# Nanobody edits against a Thermoprotei DUF1610 domain-containing protein

Target, the DUF1610 domain-containing protein: MVSLVGVNASGHEGWIRFYCIICHKKMLVGNEPIYYCPKCAQTRGAYFCLADYKKVKGKCPFCDTELQLYL

Starting nanobody binder, numbered sequentially rather than by an antibody scheme: EVQLVESGGGLVQAGGSLRLSCAASGFTVSDATTYWYRQAPGKEREWVAAIYSRGETVYADSVKGRFTISRDNSKNTVYLQMNSLKPEDTAVYYCNVLYLYSDDDLAHYWGQGTQVTVSS

Predicted structure:
């Protein structure tokens, strides 16, 4: 019996390392939840660890957009 | 070598419960992140829940408060407890494992899926 080995279902292919914009910890996609602002991630590096995601109450501190889970 | 086997699907009436299992071999589930996805006929596959290697759990809004993901390391198995089931939950449910080999190397593994059917 062979399990299917495929790409990430979210379409993620390249980046697996991110740094939290608030506390600056290294985050790896396979280790912990990573959140991002869909409007600010590219321009500001707005990625968040779970702890800081909770501190900002799930909203981007720069533009107030709801933060999304990076899958 | 890596294998994921889902089980626990079936037919259940609305308001009922099911527990899905994703039994893993070839790696240790606590070293990996496990996702549950589902796909209804004619729809795109959607993410349902995750348990991360460090133990955090997260849920899609559509299932929050009704579904619980958990893991039993002694059985090398991840579970999805589904309560208060609705006809809208009808789908094939897949476990997907994300194994991080290094800071720069990860792999995805998929199970075969298990059918869940919720009747009114």
């Amino acid at each position: 019996m062979v399990s299917l080995v495929g790409v990430n279902a979210s379409g993620h292919e390249g980046w697996i390392r991110f740094y939290c914009i608030i506390c600056h910890k290294k985050m790896l996609v396979g280790n912990e939840p990573i959140y991002y602002c869909p409007k600010c991630a590219q321009t500001r590096g707005a990625y968040f660890c779970l702890a800081d995601y909770k501190k900002v109450k799930g909203k981007c501190p720069f533009c107030d957009t709801e933060l999304q889970l990076y899958l | 070598e890596v294998q994921l086997v889902e089980s626990g699907g079936g037919l259940v009436q609305a308001g009922g419960s099911l527990r899905l299992s994703c039994a893993a071999s070839g790696f240790t589930v606590s070293d990996a992140t496990t996702y549950w996805y589902r796909q209804a006929p004619g729809k795109e596959r959607e993410w349902v829940a995750a348990i991360y290697s460090r133990g955090e759990t997260v849920y899609a809004d559509s299932v929050k408060g009704r579904f619980t993901i958990s893991r039993d390391n002694s059985k090398n198995t991840v579970y999805l407890q589904m309560n208060s089931l609705k006809p809208e939950d009808t789908a094939v449910y897949y476990c997907n494992v994300l194994y991080l080999y290094s800071d720069d190397d990860l792999a995805h593994y998929w199970g075969q899926g298990t059918q869940v059917t919720v009747s009114s």

All structures and binding outcomes were computational predictions, and none was measured.

## 1. S102->R and D103->E

In the binder's CDR3, S102 had no stable contact, while D103 hydrogen-bonded to target R17, formed a salt bridge with K26 and touched L28. Predicted affinity following S102->R and D103->E decreased relative to the starting design, which remained the parent sequence.

Neither new residue engaged the target. The binder shifted, and its D104 lost a salt bridge to target R17, suggesting that the longer side chains had unsettled the loop.

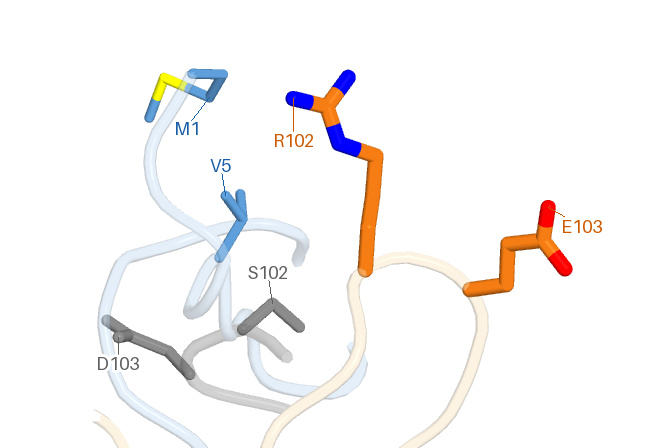
D103->E and S102->R near target M1 and V5, with old side chains gray, new ones orange and target residues blue. These views use one predicted model apiece and draw its polar contacts as dashes; some don't hold up in repeat predictions, and the text doesn't count them.

## 2. T33->S, E56->H and S102->K

Binder T33 (CDR1) touched target G30 and hydrogen-bonded to its backbone, E56 (CDR2) lay against target P33 and L50, and S102 was free. This mutant showed increased predicted affinity and became the parent sequence.

S33 kept the G30 contact without the hydrogen bond, H56 met target E32 and P33, and K102 stayed free. Binder Y52 gained a contact with G30, although D103 lost target K26 and L28. Removing a negative charge near target E32 may have helped, but no edit was tested alone.

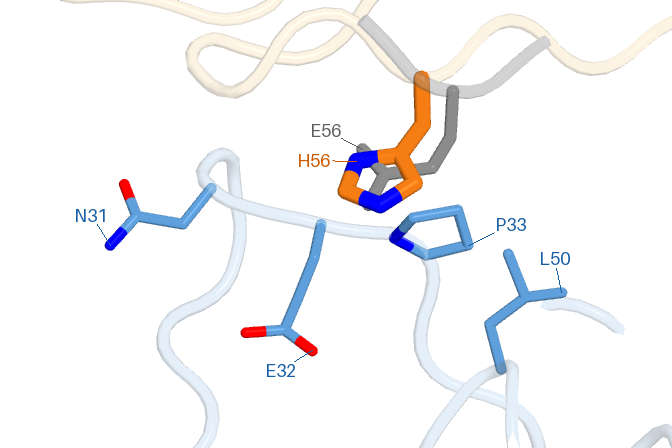
E56->H with target N31, E32, P33 and L50.

## 3. Y35->L and Y109->R

Binder Y35 (CDR1) rested on target L71, and Y109 (CDR3) grazed target V7. Predicted binding with these edits worsened sharply, and both were discarded.

L35 hardly reached L71, R109 found no steady partner, and the binder moved. The aromatic rings had probably covered these nonpolar residues better than a shorter or charged side chain could.

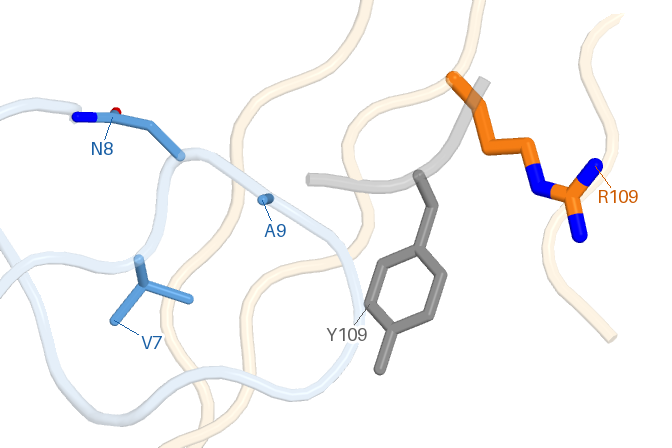
Y109->R with target V7, N8 and A9.

## 4. S33->V, Y52->S and H108->R

Binder S33 touched target G30, Y52 (CDR2) spanned target G30 to P33, and H108 (CDR3) had no consistent contact. In this mutant, the modelled association was much weaker than in the parent sequence, which was kept.

No reliable pose emerged. Serine could not cover the loop as tyrosine had, a plausible cause that could not be separated from the other edits.

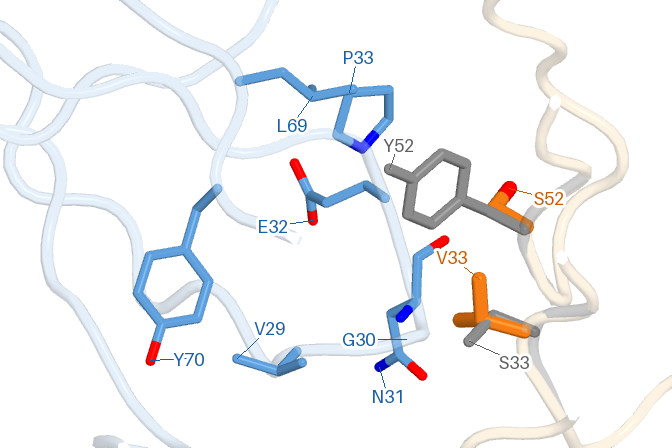
Y52->S and S33->V overlaid on the parent pose, with target V29 to P33, L69 and Y70.

## 5. S33->P, Y35->D and Y52->L

Binder S33 and Y52 shared the target loop beginning at G30, and binder Y35 contacted target L71. Computed affinity following these edits fell steeply, and none was retained.

The binder could not be placed with confidence. Removing two rings and introducing a charge near a target leucine probably cost nonpolar contact.

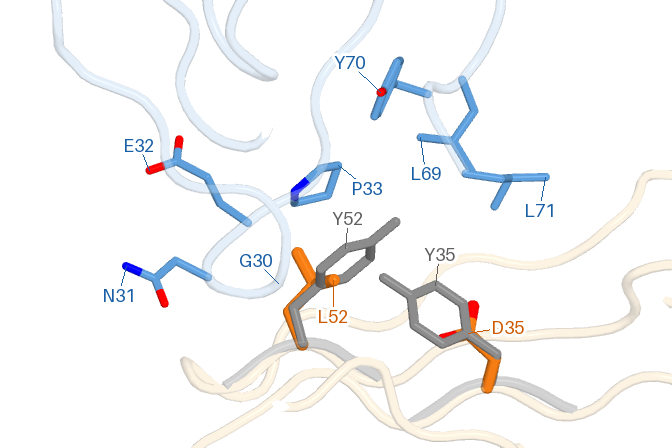
Y52->L and Y35->D overlaid on the parent pose, with target G30 to P33 and L69 to L71.

## 6. S33->P and Y52->F

Binder S33 again started against target G30, and Y52 along G30 to P33. The mutant had lower predicted affinity than the parent sequence and was dropped.

P33 and F52 of the binder kept those contacts in a shifted pose. Phenylalanine thus appeared able to cover the loop. The decline may have reflected the missing hydroxyl or proline's constraint on CDR1, but the contacts did not settle this.

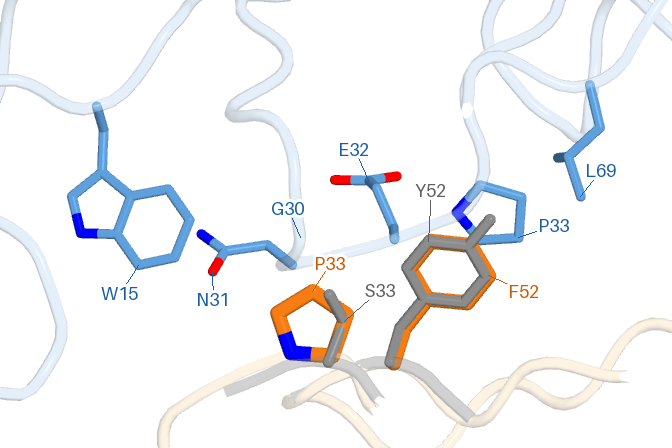
Y52->F and S33->P with target W15, G30 to P33 and L69.

## 7. V58->P and L106->T

Binder V58 (CDR2) touched target P33, and L106 (CDR3) touched target I16. Predicted binding with these edits improved, and both entered the parent sequence.

P58 contacted target L69 as well as P33, whereas T106 only brushed target H12. The compact proline ring may have suited that nonpolar patch, although either edit could have contributed.

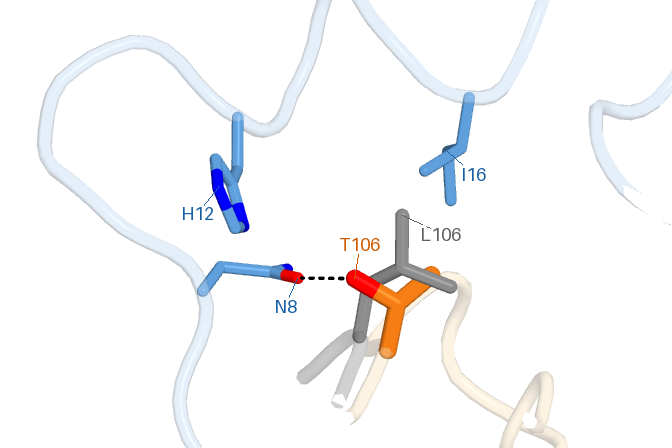
L106->T with target N8, H12 and I16.

## 8. R54->T and H108->V

Binder R54 (CDR2) formed a salt bridge with target E32 and a backbone hydrogen bond with N31, despite lying near the like-charged K25. Binder H108 skimmed target V5. In this mutant, the predicted interaction was far weaker than in the parent sequence, and the edits were set aside.

Modelling gave no dependable complex. Threonine could not pair with the charge of E32, a likelier explanation than loss of the marginal H108 contact.

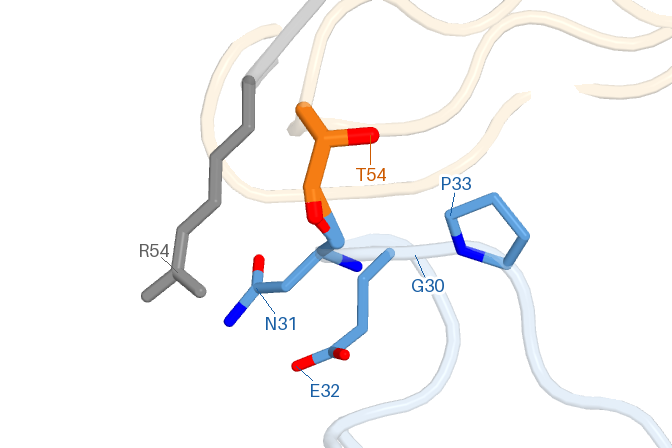
R54->T with target G30 to P33.

## 9. S33->I and Y35->S

Binder S33 sat against target G30, and binder Y35 against target L71. Predicted affinity following these edits decreased greatly, leaving the parent sequence unchanged.

The pose was unresolved. Serine was probably too short to reach L71, and branched isoleucine may have crowded the target backbone.

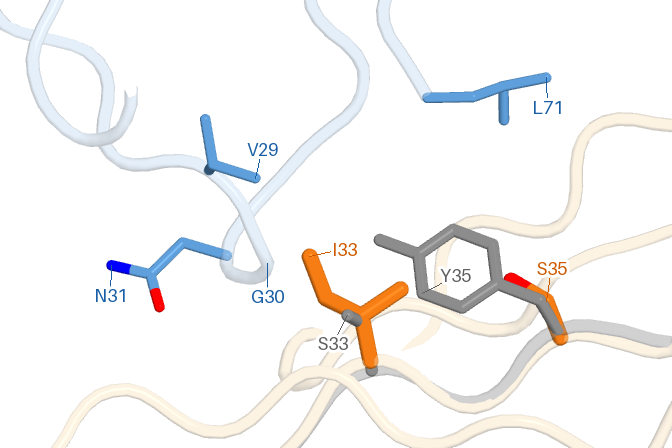
S33->I and Y35->S overlaid on the parent pose, with target V29 to N31 and L71.

## 10. S33->L and S53->L

Binder S33 touched target G30, while S53 (CDR2) hydrogen-bonded to the G30 backbone and to N31. The mutant showed much lower computed affinity than the parent sequence and was not kept.

No convincing arrangement was found. Two leucines may have fitted poorly against this polar turn, since neither side chain could form hydrogen bonds.

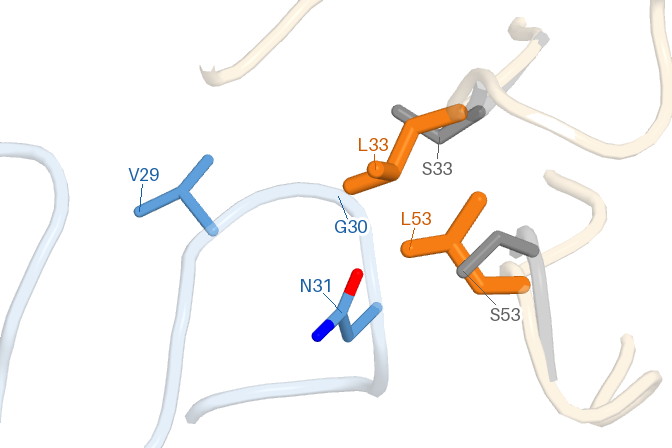
S53->L and S33->L overlaid on the parent pose, with target V29 to N31.

## 11. L98->Y and Y109->D

In CDR3, binder L98 contacted target V29, and Y109 contacted target V5. Predicted binding with these edits worsened markedly, so the parent sequence stood.

Y98 reached target I16 as well as V29, but D109 had no lasting contact. The pose shifted, and binder D104 lost its salt bridge to target R17. Extra bulk at 98 or charge at 109 may have displaced the loop.

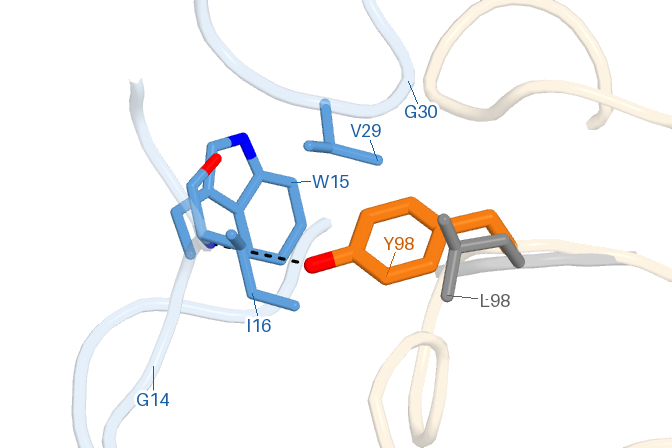
L98->Y with target G14, W15, I16, V29 and G30.

## 12. S33->M and Y101->V

Binder S33 contacted target G30, whereas Y101 (CDR3) had no regular partner. In this mutant, the modelled association was much weaker than in the parent sequence, and neither edit was adopted.

The binder's position was uncertain, and the contacts offered little explanation. Methionine may have been awkward beside G30, or Y101 may have supported the shape of CDR3.

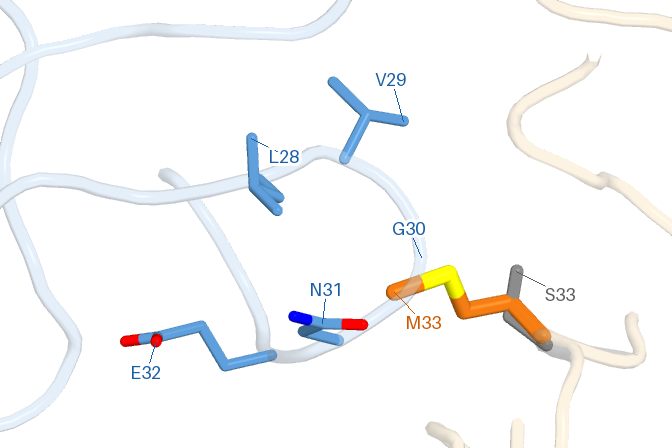
S33->M overlaid on the parent pose, with target L28 to E32.

## 13. S53->K and L100->V

Binder S53 hydrogen-bonded to target G30 and N31, while L100 (CDR3) lightly touched target V29 and N31. Predicted affinity following these edits increased, and the mutant became the parent sequence.

K53 gave up the N31 bond but kept the backbone bond to G30 and lay against that residue. V100 met target L28. In the shifted pose, binder T106 and H108 both gained hydrogen bonds to target H12, suggesting that the pair of edits had seated CDR3 better.

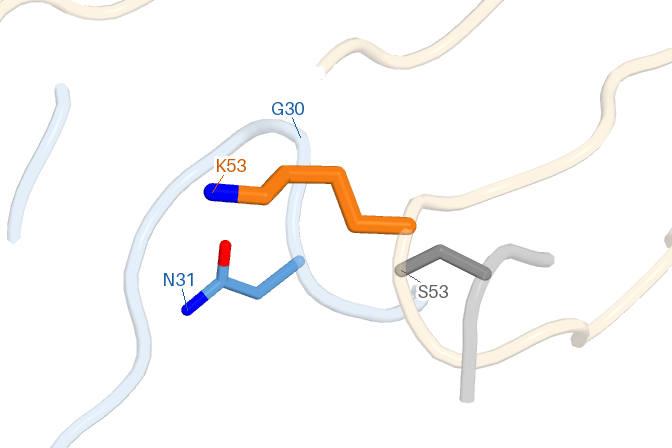
S53->K with target G30 and N31.

## 14. Y52->S and T106->L

Binder Y52 covered target G30 to P33, while T106 hydrogen-bonded to the target H12 backbone and touched H12 and I16. The mutant had far lower predicted affinity than the parent sequence and was discarded.

No trustworthy pose was obtained. Earlier designs had accommodated L106, so suspicion fell mainly on the missing ring at 52, although leucine also lacked threonine's hydroxyl.

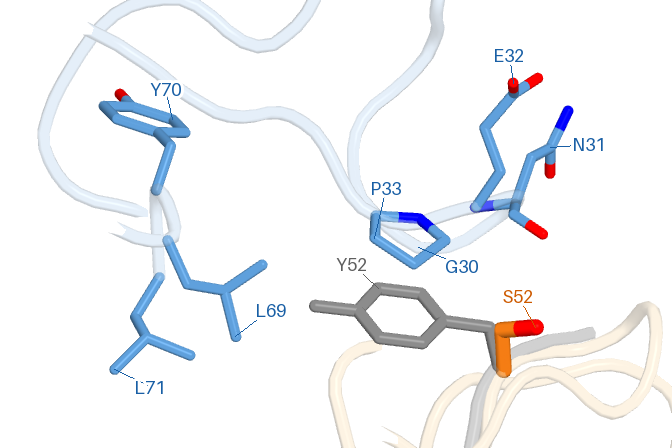
Y52->S overlaid on the parent pose, with target G30 to P33 and L69 to L71.

## 15. Y52->S and H108->R

Binder Y52 lay along target G30 to P33, and H108 now hydrogen-bonded to target H12 and the S10 backbone. Computed binding with these edits worsened severely, and both were dropped.

The complex again lacked a defined geometry. Besides the loss of tyrosine, arginine may have been too long to replace histidine beside target H12.

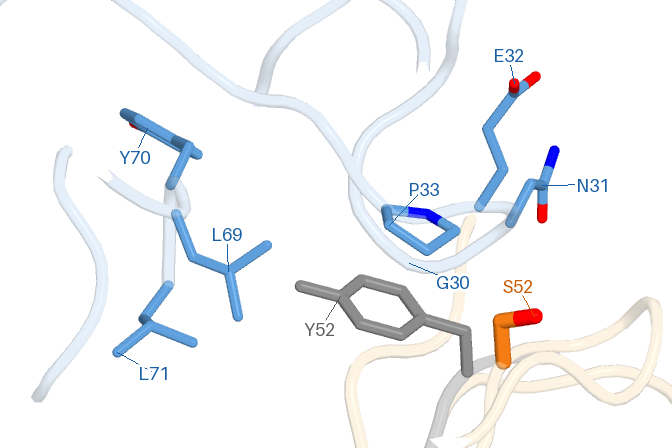
Y52->S with target G30 to P33 and L69 to L71.

## 16. Y52->N and H108->E

Binder Y52 and H108 held separate target loops, at G30 to P33 and at S10 and H12. In this mutant, the predicted interaction was far weaker than in the parent sequence, which was retained.

The binder had no credible placement. Both replacements could form hydrogen bonds, but neither offered a ring, so lost surface contact was a likely cause.

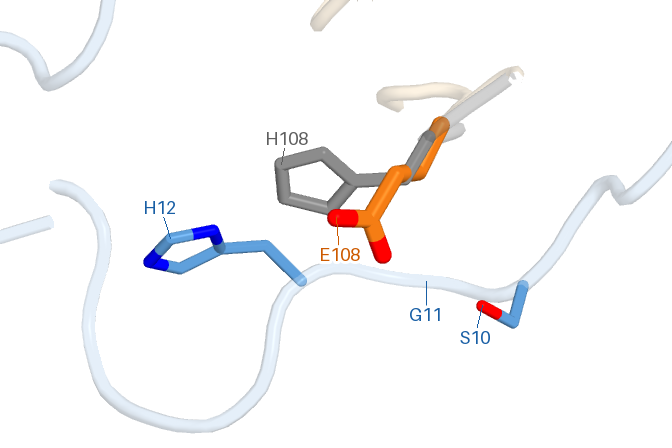
H108->E overlaid on the parent pose, with target S10 to H12.

## 17. S33->L and H56->G

Binder S33 touched target G30, and H56 rested against target E32 and P33. Predicted affinity following these edits decreased sharply, and neither was carried forward.

L33 still contacted G30, but G56 scarcely reached target P33. The binder shifted, losing the salt bridge from its R54 to target E32 and the contact from its L98 to target V29. Glycine may have loosened CDR2, or leucine may have pushed the binder aside.

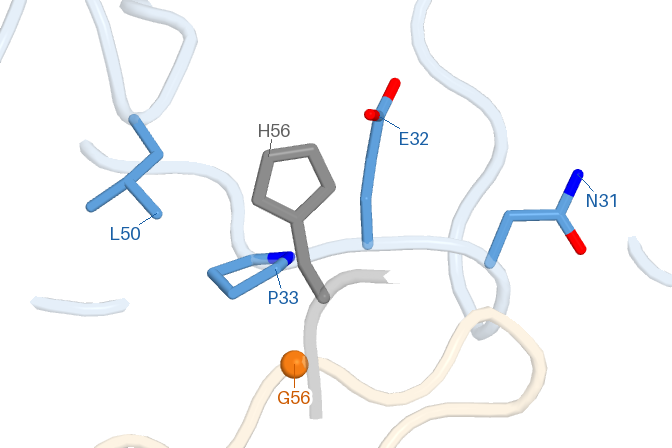
H56->G with target N31, E32, P33 and L50.

## 18. Y52->Q and P58->L

Binder Y52 spanned target G30 to P33, and P58 contacted target P33 and L69. The mutant showed much lower modelled affinity than the parent sequence and was set aside.

Its pose could not be established, as with every other nonaromatic residue tried at 52. Replacing the rigid proline may have added to the loss.

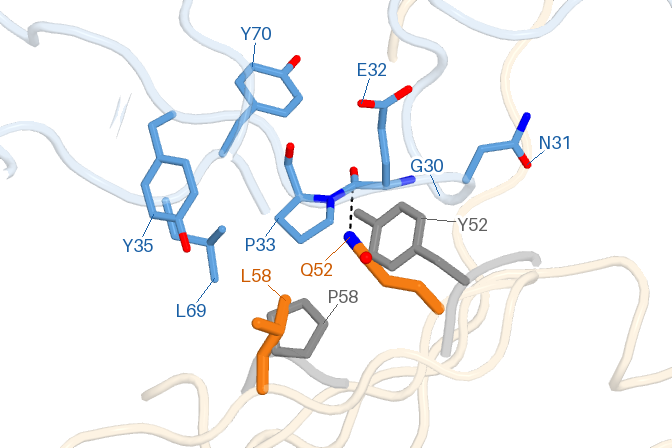
Y52->Q and P58->L with target G30 to P33, Y35, L69 and Y70.

## 19. S33->M, T106->S and Y109->F

Binder S33 touched target G30, T106 engaged target H12 and I16, and Y109 lay against target A9. Predicted binding with these edits worsened, and the parent sequence was kept.

M33 retained G30 and F109 reached target L4 as well as A9, but S106 kept only I16. Binder P58 also lost target P33. These losses apparently outweighed the additions, which included a hydrogen bond from binder K53 to target N31.

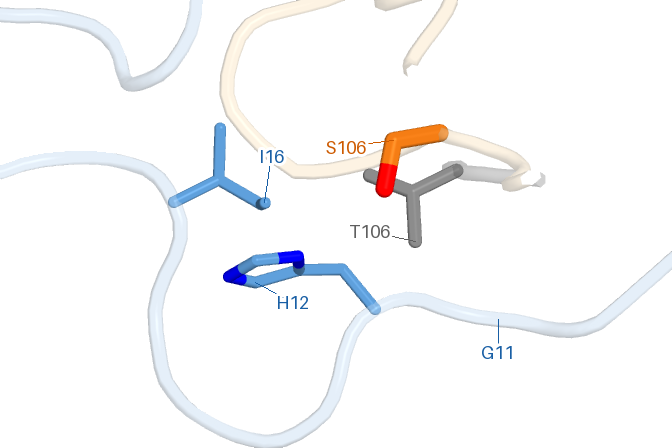
T106->S with target G11, H12 and I16.

## Overall best design

Mutant 13 was the best design, with a confidently modelled interface and far better predicted binding than the start. It carried T33->S, S53->K, E56->H, V58->P, L100->V, S102->K and L106->T.

Final binder: EVQLVESGGGLVQAGGSLRLSCAASGFTVSDASTYWYRQAPGKEREWVAAIYKRGHTPYADSVKGRFTISRDNSKNTVYLQMNSLKPEDTAVYYCNVLYVYKDDDTAHYWGQGTQVTVSS

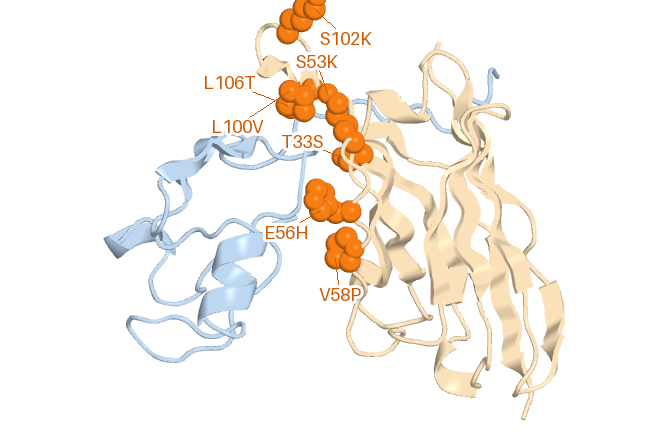
The final complex, with the target pale blue, the binder pale orange and side chains that differ from the start as orange spheres.

## What the predictions favored

Because edits always came in groups, preferences at single positions remained inferences. The predictions favored close coverage of the target's G30 to P33 loop, with a small serine at binder position 33, an aromatic ring at 52, lysine at 53 bonded through its backbone to G30, arginine at 54 paired with E32, and histidine at 56. Beside that loop, binder Y35, framework W47 and P58 supplied ring surfaces for target L69 and L71.

In CDR3, the favored design placed the aliphatic L98 and V100 against target V29 and L28, and the acidic D104 against target R17. Binder T106 and H108 offered hydrogen bonds to target H12, and the Y109 ring covered target A9.

The predictions disfavored mutants with a nonaromatic residue at binder position 35 or 52, a larger hydrophobic residue or proline at 33, threonine at 54, glycine at 56 or a charge at 109. Overall, they favored keeping the rings and the salt bridges to target E32 and R17 while refining the fit around them.